The target is a 4Fe-4S ferredoxin-type domain-containing protein from Aerococcaceae, with this sequence: MTQLHVIPEKCIACGKCFLNFPEVFDCNDEGIAFVKKESSPQQQAASERAIHDCPTKAIKWLPSKN

The starting binder is an antibody Fv: VH: QVQLQESGPGLVKPSETLSLTCTVSGGSINKRFQFWGWIRQPPGKGLEWIGSIYHNGFPLYNPSLKSRVTISVDTSKNQFSLKMNSMTAADTAVYYCAREGNKYDRSKKKYVFSYADYWGQGTLVTVSS VL: QSALTQPPSVSGAPGQRVAISCTGSSANIGGYYSVHWYQQLPRTAPKLLIYGNDVRSSGVPDRFSGSQSGTSASLVITGLQPEDEADYFCQSEEDGFIYVVFGTGTKVTVL

Here is the predicted structure of the unmutated complex.
Amino acid sequence: MTQLHVIPEKCIACGKCFLNFPEVFDCNDEGIAFVKKESSPQQQAASERAIHDCPTKAIKWLPSKN
Amino acid sequence: QVQLQESGPGLVKPSETLSLTCTVSGGSINKRFQFWGWIRQPPGKGLEWIGSIYHNGFPLYNPSLKSRVTISVDTSKNQFSLKMNSMTAADTAVYYCAREGNKYDRSKKKYVFSYADYWGQGTLVTVSS
Amino acid sequence: QSALTQPPSVSGAPGQRVAISCTGSSANIGGYYSVHWYQQLPRTAPKLLIYGNDVRSSGVPDRFSGSQSGTSASLVITGLQPEDEADYFCQSEEDGFIYVVFGTGTKVTVL
Repeated sequence: MTQLHVIPEKCIACGKCFLNFPEVFDCNDEGIAFVKKESSPQQQAASERAIHDCPTKAIKWLPSKN
Repeated sequence: QVQLQESGPGLVKPSETLSLTCTVSGGSINKRFQFWGWIRQPPGKGLEWIGSIYHNGFPLYNPSLKSRVTISVDTSKNQFSLKMNSMTAADTAVYYCAREGNKYDRSKKKYVFSYADYWGQGTLVTVSS
Repeated sequence: QSALTQPPSVSGAPGQRVAISCTGSSANIGGYYSVHWYQQLPRTAPKLLIYGNDVRSSGVPDRFSGSQSGTSASLVITGLQPEDEADYFCQSEEDGFIYVVFGTGTKVTVL
């Protein structure tokens, strides 16, 4: 299965994803974005928009290690 | 209020490098979620975005110019800079620096980052022998 | 780089209504990307007029209004004044890392 993931090394802490899609993303104290644990199916469109708009393409669907 | 001022030479020889600096006053360049941009306008023509920079130093470039443009930031001086290599007569333009706003857009129900809410006065750069 | 298409010029008499179109594509203007508008008076820097399709910047009179539908946007000036004679540019974002794309510009002439 795949999960939405922010690649921290590519994140520039610009805030576009978690300011516009706070239901999917949050950030740590350094402003590096991460995906909230409790995503819902209704938020898939928001996730795709965030992937599209990320200036560094840090947001991807990646295989879960589970 | 935030003010921006471009500085640098007004005349550049063909093939040489343009170097411009934007000095920001009345506010900090090191503000989260804020981009800083360079835009140019050839005389009598339209506006062309050159690039923007985020406060952590990561730049975004116009793909058509990316190979010869470098934008950088110096937070200790509250400045950001533009270098453009291999200048030609086609690069003769007024060069503006700008602050890109971030505000909640009620019609789109999201934040918008891409609009230039403050502009410098512009500096004419002429490329001539 | 792509540009958003605007009419080169529009004109109107004082008190009239003029409209400036801004036409793009699915790669720029649309449901996700907002359109912004700038006024450029002769020999001055551009000034933000409208952002987010329809929100007036501080100090902008309510005779200026913006709208967006499909892949196009419009700036309307009602009650046209002599001081409105200027160049007007729209702006959006574009897919493919073009964070800022400007329109071709429209000269408004007050007759």

The site centres on the target loop from Cys11 to Gly15, flanked by Pro8 and Glu9 on one side and a helix bearing Lys16, Phe18, Leu19 and Asn20 on the other. It also takes in Cys27 to Ile32, a helix with Arg49, His52 and Asp53, and the loop from Pro55 to Lys57.

Binder residues are marked VH or VL, and numbering runs sequentially along each chain. All the complexes are computer models, so contacts and outcomes alike are predicted, not measured. Each trial edits the baseline, the best design so far.

## Trial 1: VH F33M and Y54R

What happens when VH F33M and VH Y54R trade aromatic rings in CDR-H1 and CDR-H2 for flexible side chains? The pair underperforms the starting design in silico and is dropped. The model cannot place either design on the target reliably, so no contact explains the result, and neither edit can be blamed alone.

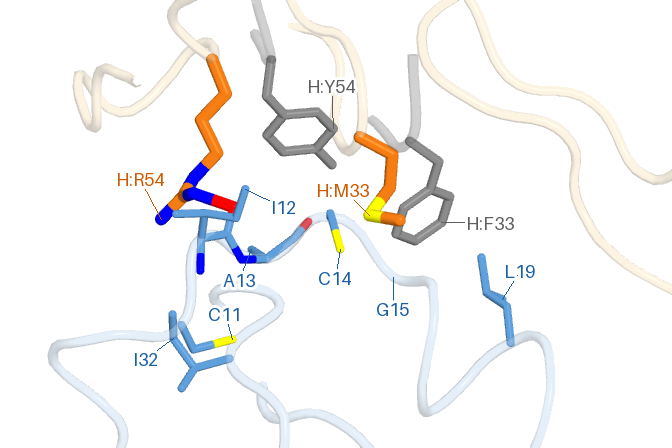
VH F33M and VH Y54R near target Cys11 to Gly15, Leu19 and Ile32, with old side chains gray, new ones orange and target residues blue. These views use one predicted model apiece and draw its polar contacts as dashes; the discussion ignores those that don't recur across predictions.

## Trial 2: VH F113E

How does a negative charge in CDR-H3 fare, through VH F113E? This variant is less likely to bind, by the model, and VH Phe113 stays. Glutamate is much more costly to bury than phenylalanine, but with the docking uncertain before and after, we cannot say whether that matters here.

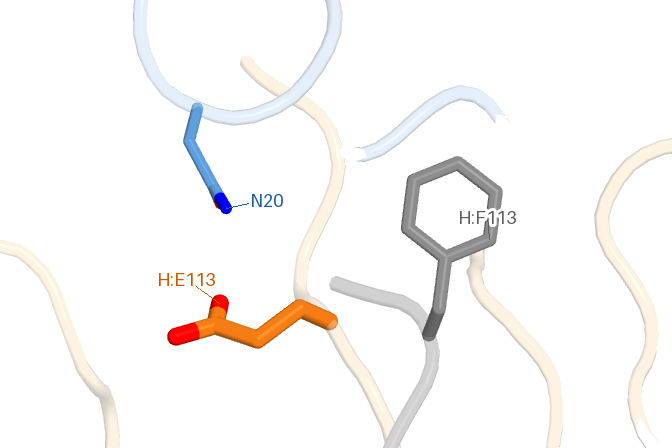
VH F113E near target Asn20, with the old binder laid onto the new pose.

## Trial 3: VH F58R

And a positive charge in CDR-H2, through VH F58R? The edit is predicted to strengthen binding, and it enters the baseline.

Where there was no trustworthy arrangement, there is now an interface to read. VH Arg58 hydrogen-bonds to the backbone of target Pro8 and Cys11 and rests against Ile12. Arginine can donate hydrogen bonds to several carbonyl oxygens at once, which phenylalanine cannot, so it plausibly anchors the binder at the start of this loop.

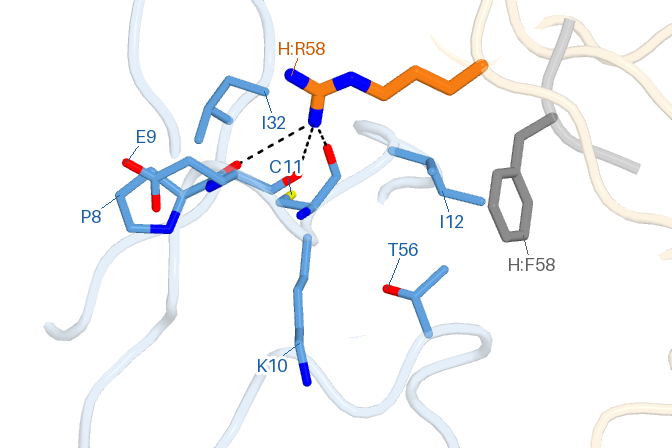
VH F58R beside target Pro8 to Ile12, Ile32 and Thr56.

## Trial 4: VL Y33F

Does it matter if VL Y33F removes a hydroxyl from CDR-L1? By the score, the variant is about level with the baseline, which stays as it is. The tyrosine only grazes target His52, whereas the phenylalanine lies against it. That closer contact is evidently not enough to move the prediction.

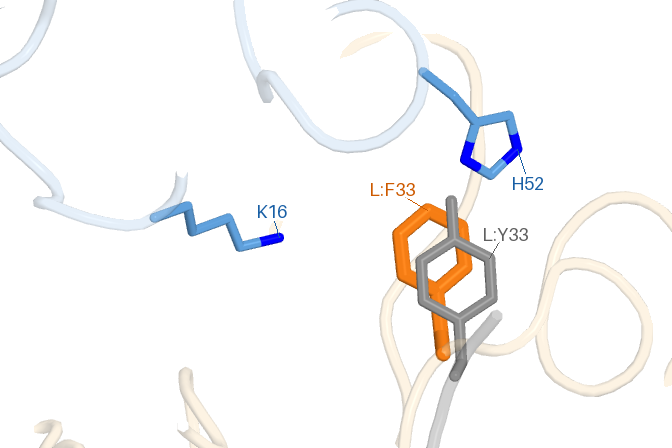
VL Y33F with target Lys16 and His52.

## Trial 5: VH Y115I and VL Y33F

What if VL Y33F comes together with VH Y115I in CDR-H3? The pair outperforms the baseline in silico, and both edits are carried forward.

Neither tyrosine nor isoleucine at VH 115 keeps a lasting contact with the target, and VL Phe33 merely brushes target Lys16 where the tyrosine brushed His52. The gains lie in CDR-H1: VH Arg32 hydrogen-bonds to the backbone of target Asn28 and leans on Glu30, while VH Phe33 reaches target Gly31. Since VL Y33F alone changes little, VH Y115I seems to matter, by itself or in combination, perhaps by altering how the neighbouring loops settle.

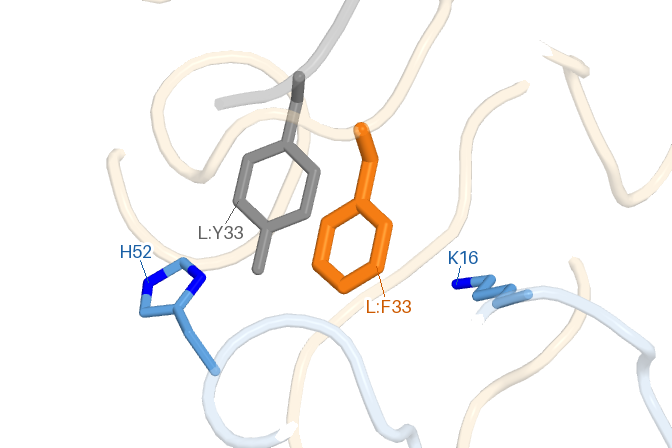
VL Y33F, one edit of the pair, with target Lys16 and His52.

## Trial 6: VH F35R and VL F97W

Now take VH F35R in CDR-H1 with VL F97W in CDR-L3: which way does it go? The result is inferior by the score, and neither edit is kept.

VH Phe35 covers target Ile12, Ala13 and Cys14, but the arginine finds no stable partner. VL Phe97 sits against target Pro55 and Thr56, while the bulkier tryptophan only skims Pro55. VH Tyr54 gains contact with target Cys14, yet both it and VH Arg32 lose their hold on target Glu30. Packing is lost at both edited positions, so either could be responsible.

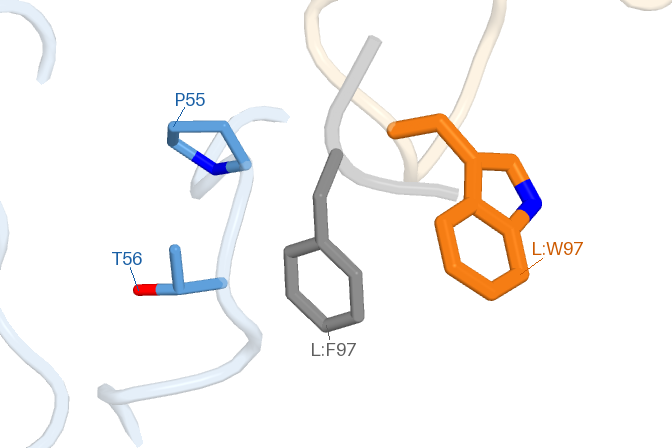
VL F97W next to target Pro55 and Thr56.

## Trial 7: VH F33Y

What does an added hydroxyl do in VH F33Y? It is predicted to weaken binding, so the phenylalanine remains.

Both rings nestle among target Cys14, Gly15, Phe18 and Leu19, but tyrosine loses Gly31. The hydrogen bonds from VH Arg32 and VH Tyr54 to the backbone of target Asn28 and Glu30 also go, and a new one between VL Asp95 and target His52 apparently does not compensate. This largely nonpolar pocket may accommodate a hydroxyl only by displacing nearby contacts.

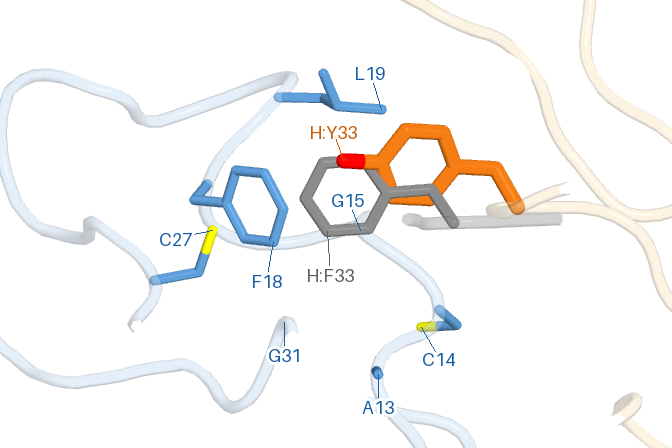
VH F33Y among target Ala13 to Gly15, Phe18, Leu19, Cys27 and Gly31.

## Trial 8: VH F113I

How does a branched side chain compare with a ring, in VH F113I? The model rates this design less likely to bind, and it is set aside.

VH Phe113 lies across target Gly15, Lys16 and Leu19. Isoleucine keeps Lys16 and picks up Cys14 but gives up Gly15 and Leu19, and VL Phe97 comes away from target Pro55. Glycine leaves the backbone exposed, and a flat ring probably covers that surface better. Being hydrophobic does not seem sufficient here.

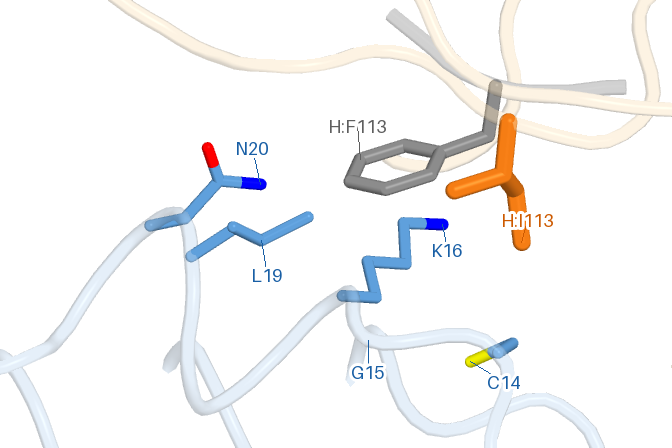
VH F113I with target Cys14 to Lys16, Leu19 and Asn20.

## Trial 9: VL Y32G

What follows when VL Y32G removes a CDR-L1 side chain altogether? The design is superior by the score and becomes the baseline.

The tyrosine has only a glancing contact with target His52, and the glycine an equally faint one with Arg49. Elsewhere, VL Tyr99 settles onto target Pro55, while VH Arg58 loses a hydrogen bond to the backbone of target Glu9, and both VH Arg58 and VH Leu60 part from target Ile12. These mixed changes do not clearly explain the gain. Shedding a little-used ring may let the loop sit more comfortably.

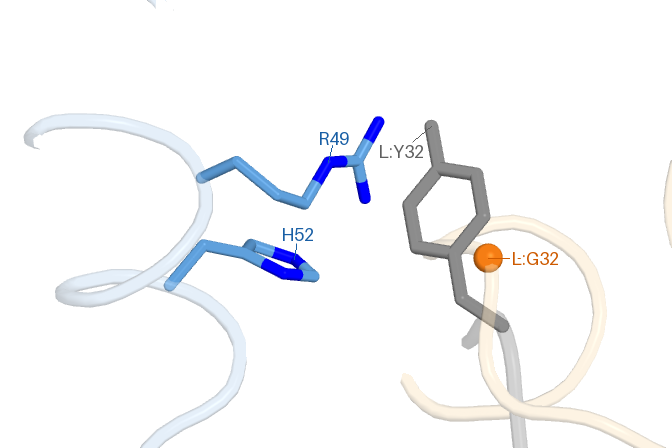
VL Y32G near target Arg49 and His52.

## Trial 10: VH R58F

With the surroundings changed, what comes of restoring the original residue through VH R58F? The reversal underperforms in silico, and arginine stays.

Phenylalanine rests on target Cys11 and Ile12, but cannot make arginine's hydrogen bonds to the backbone of Pro8 and Cys11. Other contacts shift too: VL Gly31 gains a hydrogen bond to target Arg49, while VH Phe33 and VH Phe35 lose target Cys27 and Ala13, respectively. Arginine is now preferred in two different backgrounds, which supports the inference that its hydrogen bonds are worth more here than a ring's packing.

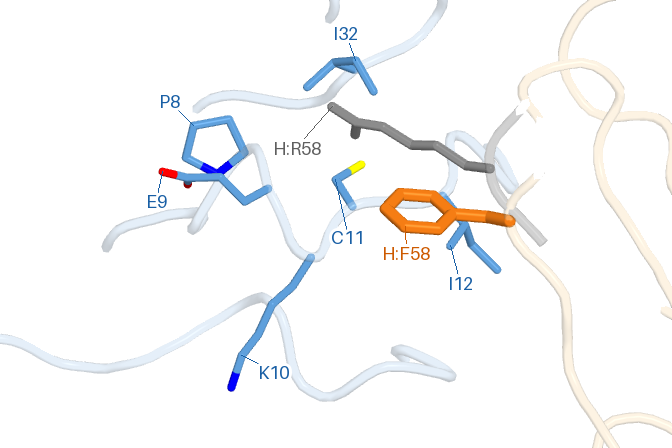
VH R58F beside target Pro8 to Ile12 and Ile32.

## Trial 11: VH Y111P and VL F97A

What should we expect from VH Y111P in CDR-H3 combined with VL F97A? Together they are predicted to weaken binding, and both are discarded.

Like the tyrosine, VH Pro111 contacts target Leu19 and Asn20, but its backbone no longer hydrogen-bonds to Asn20. Proline lacks an amide hydrogen and restricts the backbone, either of which could account for that. VL Ala97 gives up the ring's contacts with target Thr56 and Lys57 and scarcely reaches Pro55. Renewed packing on target Ile12 and a hydrogen bond to Arg49 do not rescue the pair, and we cannot separate the effects of the edits.

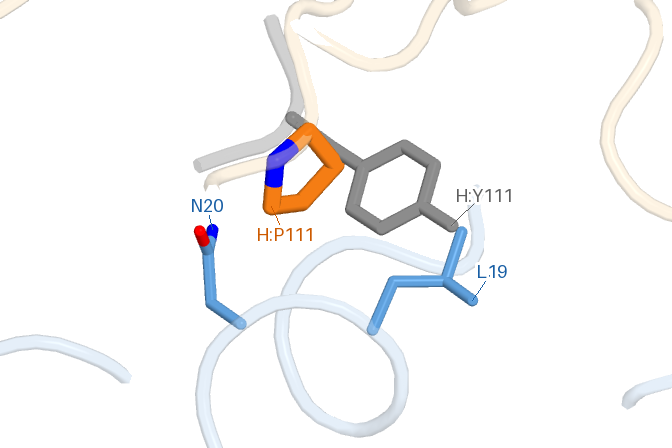
VH Y111P with target Leu19 and Asn20.

## Trial 12: VH F35L

Suppose VH F35L makes this side chain smaller but keeps it nonpolar: what then? The variant is more likely to bind, by the model, and takes over as the baseline.

Leucine retains target Ile12 and lets go of Ala13 and Cys14. Meanwhile VH Leu60 meets target Pro55 and Thr56, and VL Phe33 meets target Asp53. A smaller residue may allow other parts of the interface to close up, so an edit has to be judged beyond its own contacts.

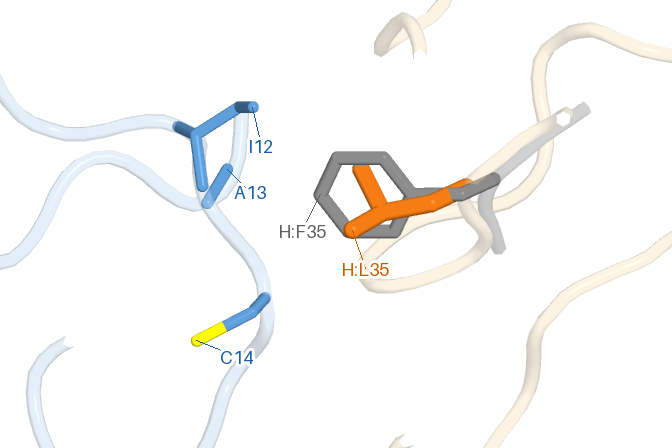
VH F35L against target Ile12, Ala13 and Cys14.

## Trial 13: VL Y99W

What does a larger ring do in CDR-L3, with VL Y99W? Predicted binding is essentially unchanged, and the tyrosine is retained. Tryptophan keeps target Pro55 and extends to Cys14 and Lys16, but VH Leu60 loses its own contact with that proline. The gain and the loss may simply cancel.

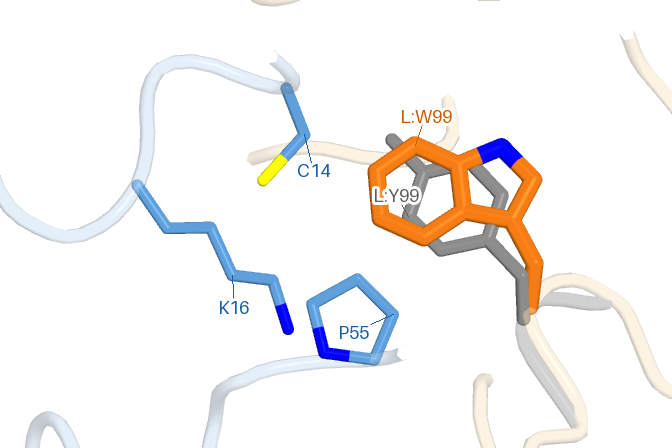
VL Y99W with target Cys14, Lys16 and Pro55.

## Trial 14: VH R32L

How does the design respond when VH R32L removes a charge from CDR-H1? It performs about the same in silico, so the baseline stands. In this baseline the arginine lies along target Glu30 and Gly31 without forming a salt bridge, and leucine preserves the Glu30 contact. The position seems to contribute through packing more than charge.

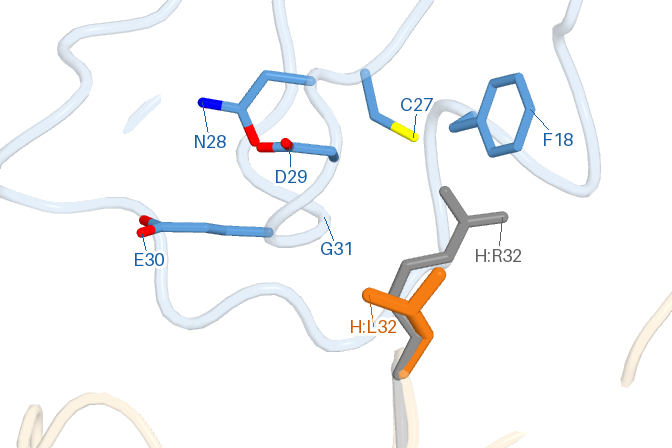
VH R32L near target Phe18 and Cys27 to Gly31.

## Trial 15: VH K110R

Does the kind of positive group matter in CDR-H3, as in VH K110R? The model finds this variant about as likely to bind as the baseline, and the edit is not adopted. Lysine and arginine each just brush target Asn20, so arginine's extra capacity for hydrogen bonding appears to go unused.

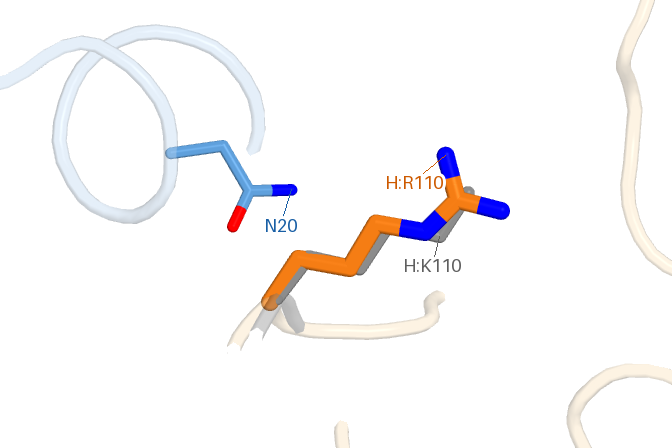
VH K110R near target Asn20.

## Trial 16: VH N102H

And if VH N102H exchanges an amide in CDR-H3 for an imidazole ring? The two designs are comparable by the score, and asparagine stays. Histidine turns a marginal contact with target Leu19 into real packing, while VH Leu60 slips off target Pro55. As with VL Y99W, a local gain may be offset elsewhere.

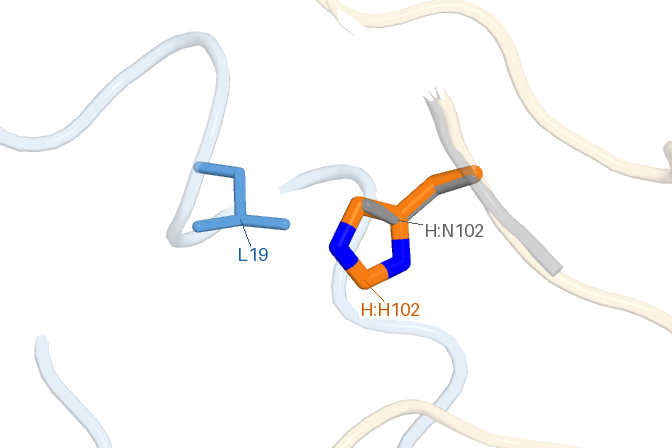
VH N102H beside target Leu19.

## Trial 17: VH N30S

What is the effect of shortening a polar side chain in CDR-H1 with VH N30S? The edit is predicted to leave binding much as it is, and the baseline is unchanged. Neither residue engages the target consistently, which probably explains the indifference.

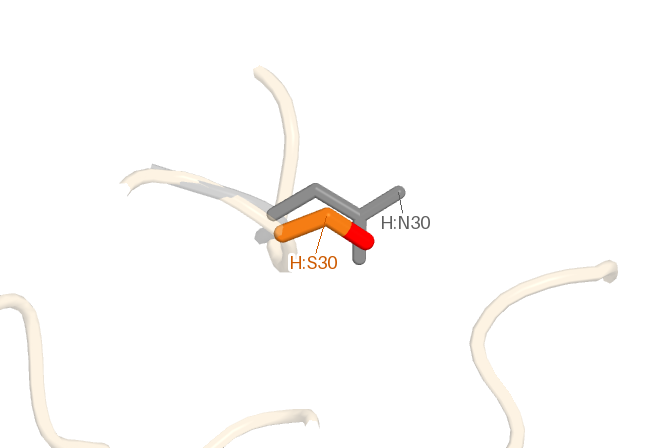
VH N30S, with no target residue close enough to be drawn.

## What does this target want from a binder?

The best design is the one from trial 12, which far outperforms the start in silico and has a confidently modelled interface. It carries VH F35L, F58R and Y115I with VL Y32G and Y33F.

Its sequence is: VH: QVQLQESGPGLVKPSETLSLTCTVSGGSINKRFQLWGWIRQPPGKGLEWIGSIYHNGRPLYNPSLKSRVTISVDTSKNQFSLKMNSMTAADTAVYYCAREGNKYDRSKKKYVFSIADYWGQGTLVTVSS VL: QSALTQPPSVSGAPGQRVAISCTGSSANIGGGFSVHWYQQLPRTAPKLLIYGNDVRSSGVPDRFSGSQSGTSASLVITGLQPEDEADYFCQSEEDGFIYVVFGTGTKVTVL

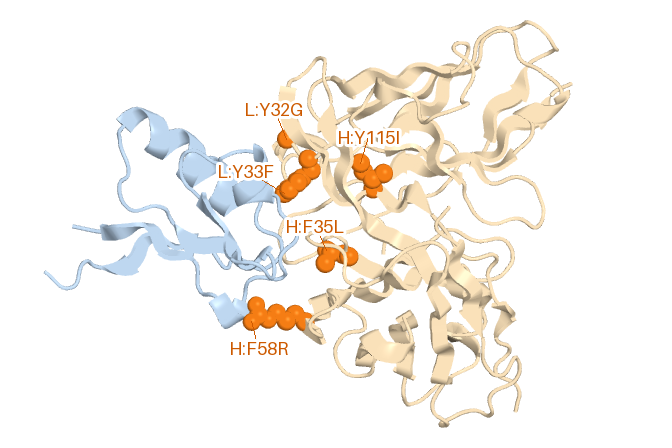
The whole final complex, with the target pale blue, the binder pale orange and the side chains that differ from the start as orange spheres.

The predictions favor aromatic packing at the centre of the site. VH Phe33 fills the pocket formed by target Cys14, Gly15, Phe18, Leu19, Cys27 and Gly31, and VH Phe113 covers target Gly15, Lys16 and Leu19. Target Ile12 is enclosed by VH Tyr54, VH Leu60 and VH Leu35, where leucine is preferred to phenylalanine.

Around that core, they favor polar anchors, most clearly arginine at VH 58 for the backbone of target Pro8 and Cys11. The final model also has VH Tyr54 hydrogen-bonding to the backbone of target Glu30, the backbones of VH Tyr111 and VL Gly31 bonding to target Asn20 and Arg49, and VL Glu93 forming a salt bridge with target Lys16, though no trial tests these alone. On the target's far helix and loop, VL Phe33 covers His52 and Asp53, VL Tyr99 covers Pro55, and VL Phe97 covers Thr56 and Lys57. Residues with little direct contact count too: the model prefers glycine at VL 32, and isoleucine at VH 115 alongside VL Phe33.

The predictions argue against a hydroxyl on the ring at VH 33, glutamate or isoleucine at VH 113, and phenylalanine at VH 58. Less certainly, since they are tried only in pairs, they disfavor methionine at VH 33, arginine at VH 35 or 54, proline at VH 111, and tryptophan or alanine at VL 97. Overall, they favor nonpolar side chains sized to fit the central loop, with hydrogen-bond donors facing the target's exposed backbone.